# Binding a Mixed Acidic and Nonpolar Strand

How does a small protein grip a surface where greasy side chains sit between negative charges? It has to cover the nonpolar groups, give the carboxylates partners or leave them in water, and satisfy any backbone it buries. Our target, a glyoxalase superfamily protein from Robertkochia, poses this problem to a 63-residue minibinder. None of these binders has been made or tested, and all structures and binding effects are computed.

Target sequence: MVLNLKEIHPVLPVKDVKLALNFYTKQLGFELCFMDSENAPGYAGVRKEGAEIHLQWHHSSEWVDGIDRPQLRILCADPDILFRAWRHLVGNEEAGLRDTPWGTREFGVYDPDGNGLIFYRNI

Starting binder: MSLAERVLERARTFPKPEGIIFFVRDDNGRRHRVETEAVNGEYIFYVYDEDGNLVEIVTRPIQ

Predicted complex (target, then binder):
Amino acid sequence: MVLNLKEIHPVLPVKDVKLALNFYTKQLGFELCFMDSENAPGYAGVRKEGAEIHLQWHHSSEWVDGIDRPQLRILCADPDILFRAWRHLVGNEEAGLRDTPWGTREFGVYDPDGNGLIFYRNI
Amino acid sequence: MSLAERVLERARTFPKPEGIIFFVRDDNGRRHRVETEAVNGEYIFYVYDEDGNLVEIVTRPIQ
Repeated sequence: MVLNLKEIHPVLPVKDVKLALNFYTKQLGFELCFMDSENAPGYAGVRKEGAEIHLQWHHSSEWVDGIDRPQLRILCADPDILFRAWRHLVGNEEAGLRDTPWGTREFGVYDPDGNGLIFYRNI
Repeated sequence: MSLAERVLERARTFPKPEGIIFFVRDDNGRRHRVETEAVNGEYIFYVYDEDGNLVEIVTRPIQ
């Protein structure tokens, strides 16, 4: 079967694309896929396995108290392994990973700009 | 798929690729840096290996 819709590439707002690239590559192990400028990127992409995320510069004035930033739900085979690798980014180690009442096992990581990445599997 | 084909396929992500730096992997998993310019009605993709050596040049007509 030939798939017509192939991938979704979410675009996350960030205050500083270079700082965001550093977080995704150094802390979460994503790879740089592209950038629109080496010295002052305004738009770039990172990928880890089947997940590609784009990072778009937004002016810092958007970050006001109570701002609601995107959250991505990322289906994965084994959220426990990811949690053990990234628990230093989650804060309270045991509070992040849980079985939910709606039938998932999941935890979340927030990037420096307040964007959420929720890694989950179905139970 | 050849390295050149992988470059052209990834470049389709960008409506105007000039100035964009992007990366592709060949069949052996070797990562290549691609630098792009537009000259004389063509996009030119300069393909560098991991050591920084220019290993291929790929072109695509603009349009």

The site centers on a target strand, Glu31, Leu32, Cys33, Phe34 and Met35, which leads into a loop of Asp36, Ser37 and Glu38. The target's Tyr43, Arg47 and Glu52 also border it. The binder's first strand lies alongside, flanked by its helix and second strand. Each trial mutates the running best, initially the starting binder, and is compared with it.

## Trial 1: Val39→Glu

Val39→Glu probably leaves the binder holding the target about as tightly. This second-strand position makes no steady target contact as either valine or glutamate, so the new charge has no evident partner. The mutation is not kept.

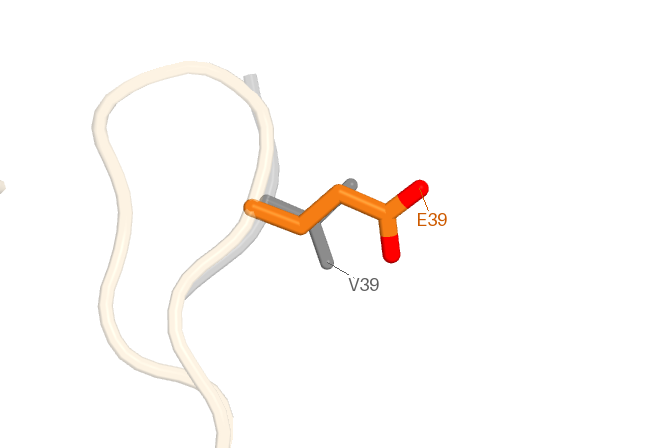
Val39→Glu, with no target residue near enough to draw; close-ups show old side chains in gray, new ones in orange and target residues in blue. Each close-up shows one of several predicted models, with close polar atoms joined by dashes; the discussion ignores those that don't recur across predictions.

## Trial 2: Phe22→His

If Phe22→His is introduced, binding is expected to weaken. Phe22, on the binder's first strand, rests against the target's Phe34, while the variant cannot be placed reliably. Histidine's smaller, more polar ring may suit this greasy neighbor less well. Phe22 stays.

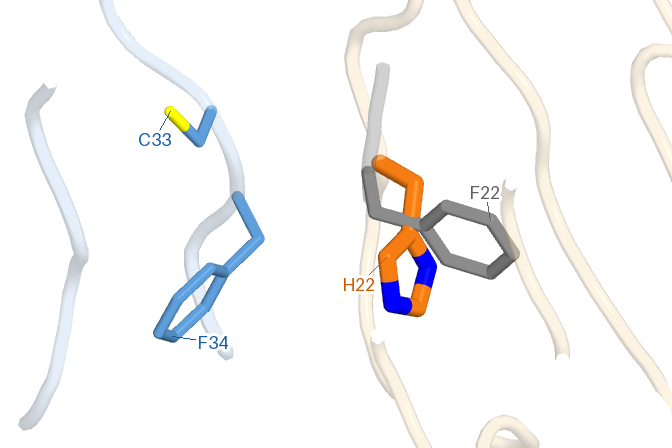
Phe22→His beside the target's Cys33 and Phe34.

## Trial 3: Arg10→Lys/Phe14→Leu

Per the model, binding after Arg10→Lys/Phe14→Leu moves downward. The binder's helical Arg10 forms a salt bridge with the target's Glu52, and its loop residue Phe14 leans on the target's Phe34. Lysine keeps the charge with less reach, and leucine stays nonpolar without a ring. The variant's pose is uncertain and either change could be responsible; neither is kept.

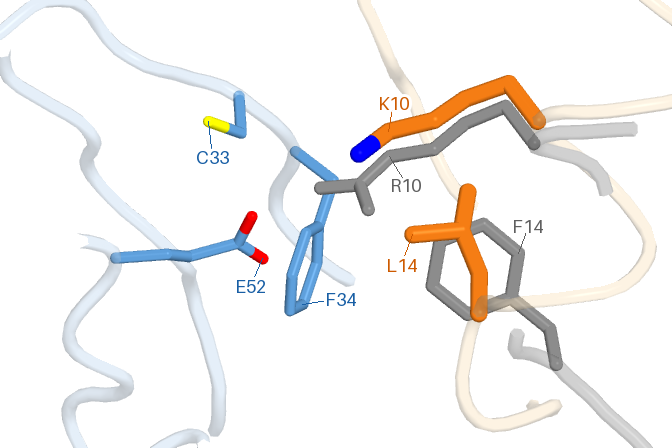
Arg10→Lys/Phe14→Leu with the target's Cys33, Phe34 and Glu52.

## Trial 4: Phe14→Met

In the prediction, Phe14→Met appears to compromise binding. No dependable pose emerges, but this single mutation isolates position 14. A flexible nonpolar chain seems a poor substitute for a flat ring against the target's Phe34, so the binder retains phenylalanine.

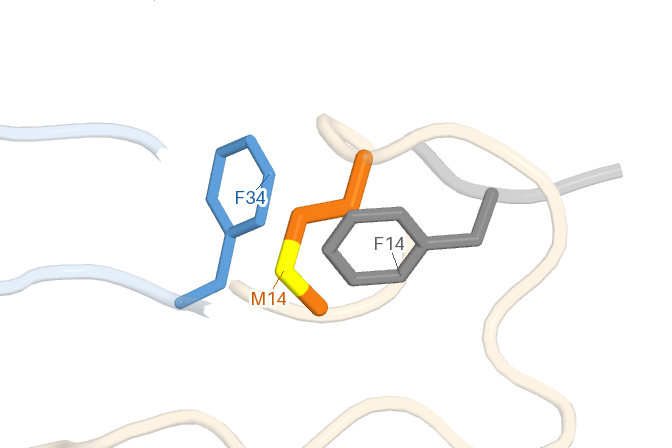
Phe14→Met next to the target's Phe34.

## Trial 5: Arg10→Asn/Phe23→Thr

The Arg10→Asn/Phe23→Thr variant is predicted to bind far worse. In the running best, Phe23 covers the target's Leu32 and Cys33 and shares a backbone hydrogen bond with Cys33. Threonine offers much less nonpolar surface, and neutral asparagine cannot reproduce Arg10's salt bridge to Glu52. Both are plausible costs, though the new arrangement is unresolved. The pair is dropped.

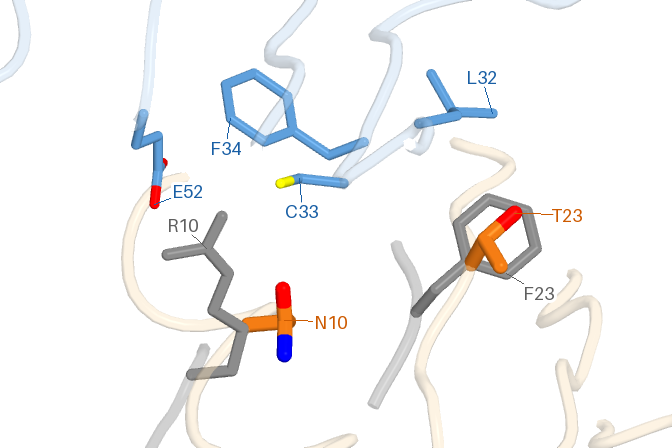
Arg10→Asn/Phe23→Thr with the target's Leu32, Cys33, Phe34 and Glu52.

## Trial 6: Ser2→Thr/Ile20→Phe

Introduced into the running best, Ser2→Thr/Ile20→Phe produces a predicted gain in binding. Ile20, in the loop before the binder's first strand, only grazes the target's Phe34 and Met35. The larger phenylalanine settles against both and reaches Asp36. Position 2 has no steady target contact before or after, so the ring is the likelier cause, although it is not tried alone. Both mutations are carried forward.

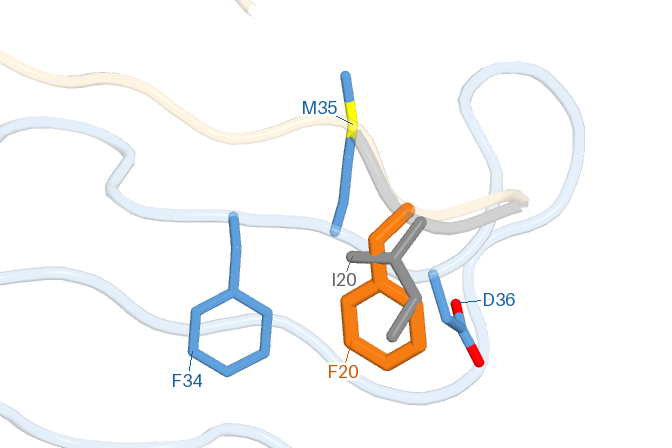
Ile20→Phe with the target's Phe34, Met35 and Asp36.

## Trial 7: Arg33→Ile

Arg33→Ile probably leaves the binder holding the target much less tightly. From the binder's second strand, Arg33 forms a salt bridge with the target's Glu38; isoleucine, short and uncharged, makes no lasting contact. Since nothing else is mutated, this is good evidence that the charge pair matters. Arginine stays.

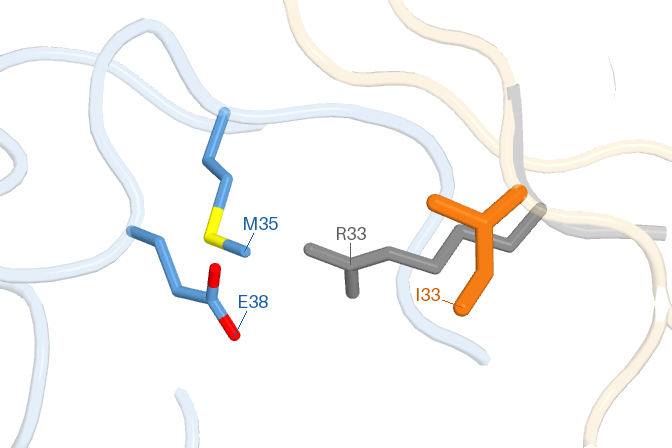
Arg33→Ile near the target's Met35 and Glu38.

## Trial 8: Ile21→Gln/Phe23→Tyr

If Ile21→Gln/Phe23→Tyr is introduced, binding is expected to weaken sharply. The binder's Ile21 hydrogen-bonds to the target's Met35, backbone to backbone, and its side chain lies against Met35 and Glu38. Phe23 similarly pairs with Cys33. The variant has no trustworthy pose, but both mutations add polar groups where burying them may be costly. Neither is kept.

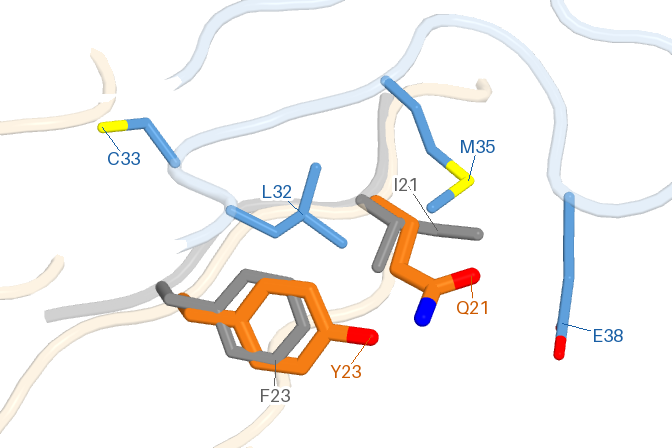
Ile21→Gln/Phe23→Tyr with the target's Leu32, Cys33, Met35 and Glu38.

## Trial 9: Ile21→Thr/Phe22→Tyr

Modelled binding after Ile21→Thr/Phe22→Tyr moves steeply downward. Threonine keeps isoleucine's strand-friendly branching but offers the target's Met35 less nonpolar surface, while tyrosine adds a hydroxyl to the ring that meets Phe34. With the placement uncertain and the effects inseparable, these remain possible explanations. The running best stands.

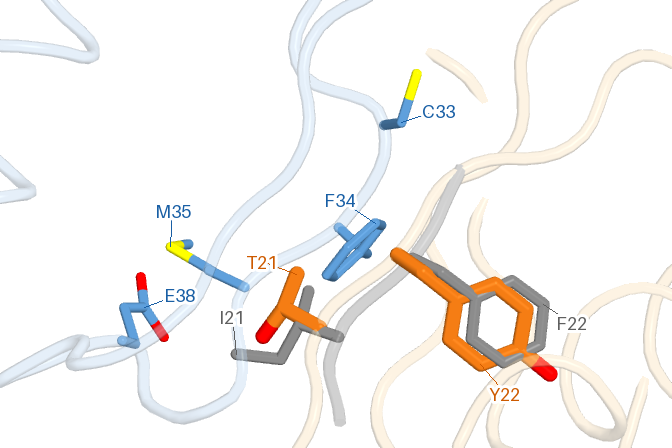
Ile21→Thr/Phe22→Tyr with the target's Cys33, Phe34, Met35 and Glu38.

## Trial 10: Phe22→His/Arg33→Thr

Computationally, Phe22→His/Arg33→Thr appears to compromise binding. His22 only brushes the target's Cys33 and Phe34, Thr33 loses the bridge to Glu38, and the binder's Arg31 loses its hydrogen bond to the target's Leu32 backbone. The binder's Phe14 now meets Tyr43, and Arg10 meets Phe34 while nearing the like-charged Arg47. The contacts do not clearly explain why the loss is milder than with Arg33→Ile alone. The pair is discarded.

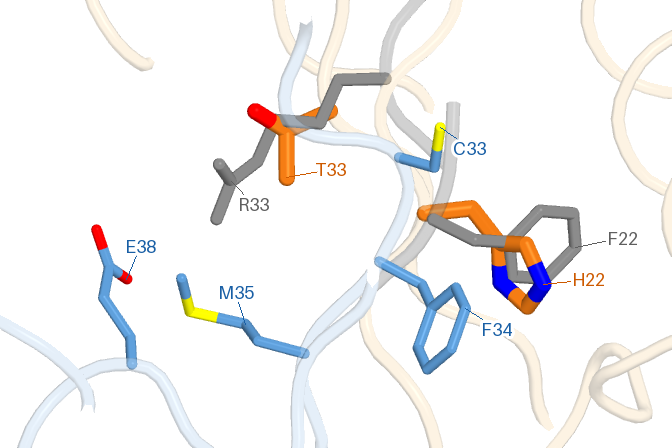
Phe22→His/Arg33→Thr with the target's Cys33, Phe34, Met35 and Glu38.

## Trial 11: Ile21→Phe/Arg33→Ala

For Ile21→Phe/Arg33→Ala, the prediction is much poorer binding. Alanine cannot form a salt bridge with the target's Glu38, which may be explanation enough, given trial 7. Phenylalanine might also crowd the space beside Met35, but no reliable pose is available to show it. Neither mutation is kept.

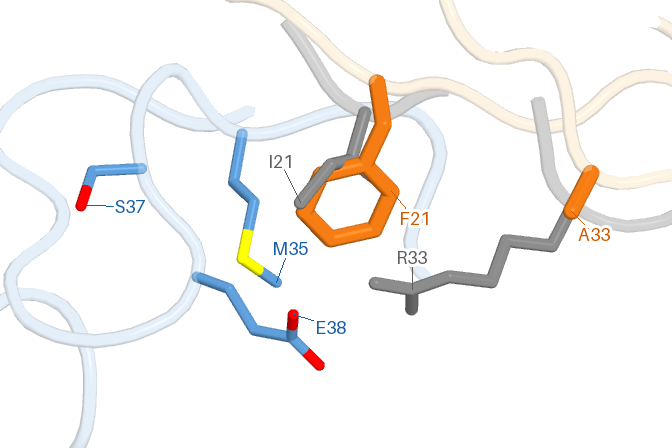
Ile21→Phe/Arg33→Ala with the target's Met35, Ser37 and Glu38.

## Trial 12: Phe22→Trp/Arg33→Tyr

Placed in the running best, Phe22→Trp/Arg33→Tyr produces a large predicted loss in binding. Tryptophan enlarges the ring that meets the target's Phe34, and tyrosine removes the positive charge facing Glu38. The complex is poorly defined, and the missing charge prevents a separate verdict on tryptophan. Both are dropped.

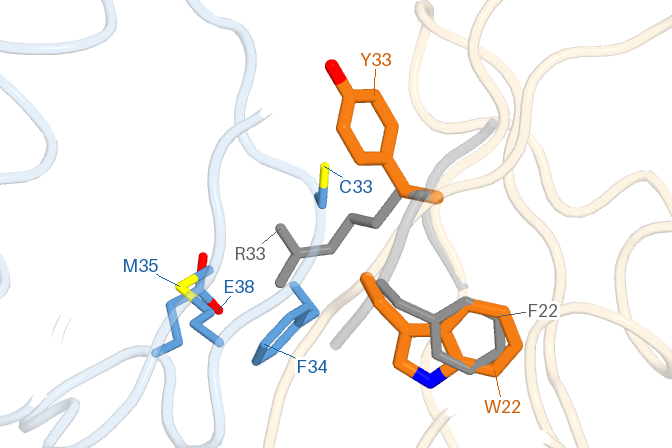
Phe22→Trp/Arg33→Tyr, laid onto the earlier design's pose, with the target's Cys33, Phe34, Met35 and Glu38.

## Trial 13: Phe22→Leu/Arg25→Tyr

Phe22→Leu/Arg25→Tyr probably leaves the binder holding the target more tightly. On the binder's first strand, Arg25 has a salt bridge to the target's Glu31. Tyr25 instead lies against Glu31 and Leu32 and hydrogen-bonds to the Leu32 backbone, as the binder's Arg31 gives up its own bond there. Leu22 only skims Cys33 and Phe34, but the binder's Phe23 now reaches Phe34, and Arg10 rests on Cys33, close to the like-charged Arg47.

Better packing with a backbone hydrogen bond may outweigh the lost salt bridge, though neither mutation can take sole credit. Both are carried forward.

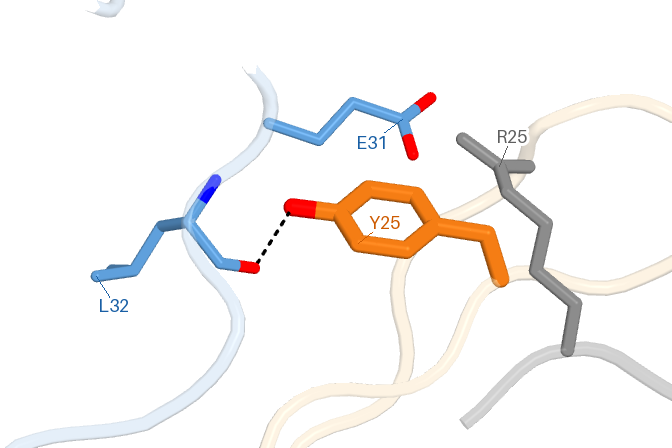
Arg25→Tyr with the target's Glu31 and Leu32.

## Trial 14: Leu22→Arg/Arg31→Ala

If Leu22→Arg/Arg31→Ala is introduced, binding is expected to fall markedly. Both binder residues touch the target only lightly, Leu22 at Cys33 and Phe34, and the second strand's Arg31 at Leu32. The variant cannot be positioned with confidence. A charge beside the nonpolar patch may be costly, as histidine's polarity seemed to be, but alanine could contribute too. Neither is kept.

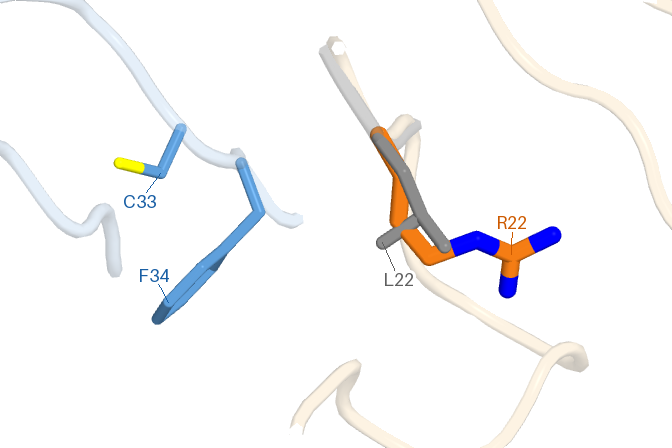
Leu22→Arg beside the target's Cys33 and Phe34.

## Trial 15: Arg12→Ala

Per the model, binding after Arg12→Ala moves upward. Neither side chain at this helical position steadily touches the target, so contacts do not explain the gain. Alanine favors helices and may steady the binder's fold, though that is conjecture. Ala12 joins the running best.

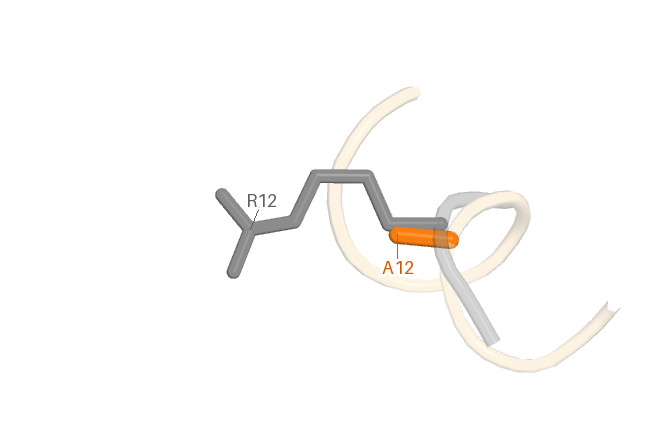
Arg12→Ala, with no target residue near enough to draw.

## Trial 16: Phe20→Leu/Tyr25→Arg

In the prediction, Phe20→Leu/Tyr25→Arg appears to compromise binding severely. The binder's Phe20 meets the target's Phe34 and Asp36, whereas leucine keeps only Asp36. Arg25 recovers its salt bridge to Glu31 but gives up tyrosine's packing and hydrogen bond. The binder's Arg31 again bonds to the Leu32 backbone, and Phe23 loses Phe34. The restored polar contacts seem not to repay the lost packing. Both rings stay.

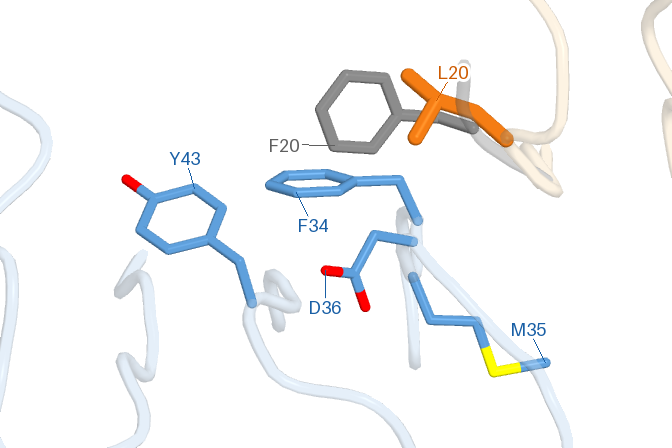
Phe20→Leu with the target's Phe34, Met35, Asp36 and Tyr43.

## Trial 17: Arg10→Glu/Phe14→Ile

The Arg10→Glu/Phe14→Ile variant is predicted to bind far worse. Glu10 turns the unfavorable approach to the target's Arg47 into a salt bridge, but forfeits arginine's bridge to Glu52 and its contact with Cys33. Ile14 still meets Phe34, without a ring. Either trade could account for the loss, and neither is kept.

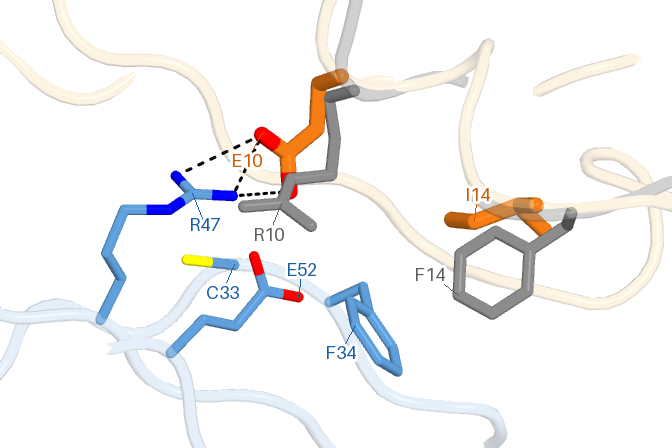
Arg10→Glu/Phe14→Ile with the target's Cys33, Phe34, Arg47 and Glu52.

## What this target wants

The overall best is the design from trial 15, carrying Ser2→Thr/Arg12→Ala/Ile20→Phe/Phe22→Leu/Arg25→Tyr. It is predicted to bind far better than the start, with a confidently modelled interface.

Final binder: MTLAERVLERAATFPKPEGFILFVYDDNGRRHRVETEAVNGEYIFYVYDEDGNLVEIVTRPIQ

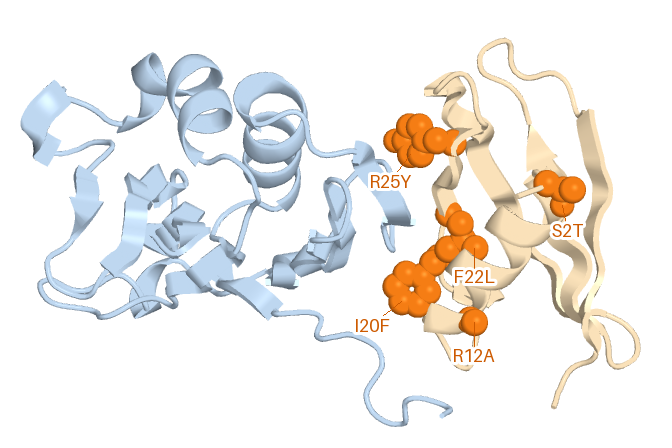
The final complex, with the target pale blue, the binder pale orange and side chains that differ from the start as orange spheres.

The predictions favor a binder strand paired with the target's backbone and covered by nonpolar side chains. The binder's Ile21 pairs with Met35 and its Phe23 with Cys33. Phenylalanines at binder positions 14, 20 and 23 gather around the target's Phe34, while Tyr25 offers Leu32 both a ring and a hydrogen bond. Position 22 accommodates leucine, at least alongside Tyr25.

Around this core, the predictions favor Arg33 facing the target's Glu38 and Arg10 facing Glu52, although Arg10 is never changed alone. The salt bridge from position 25 to Glu31 appears dispensable, and alanine is preferred at position 12 for reasons the contacts do not reveal.

The predictions argue against removing the charge at position 33 or the ring at position 14. More tentatively, because the evidence comes mostly from paired mutations, they also disfavor polar side chains at positions 21 to 23 and giving up the rings at 20 and 25.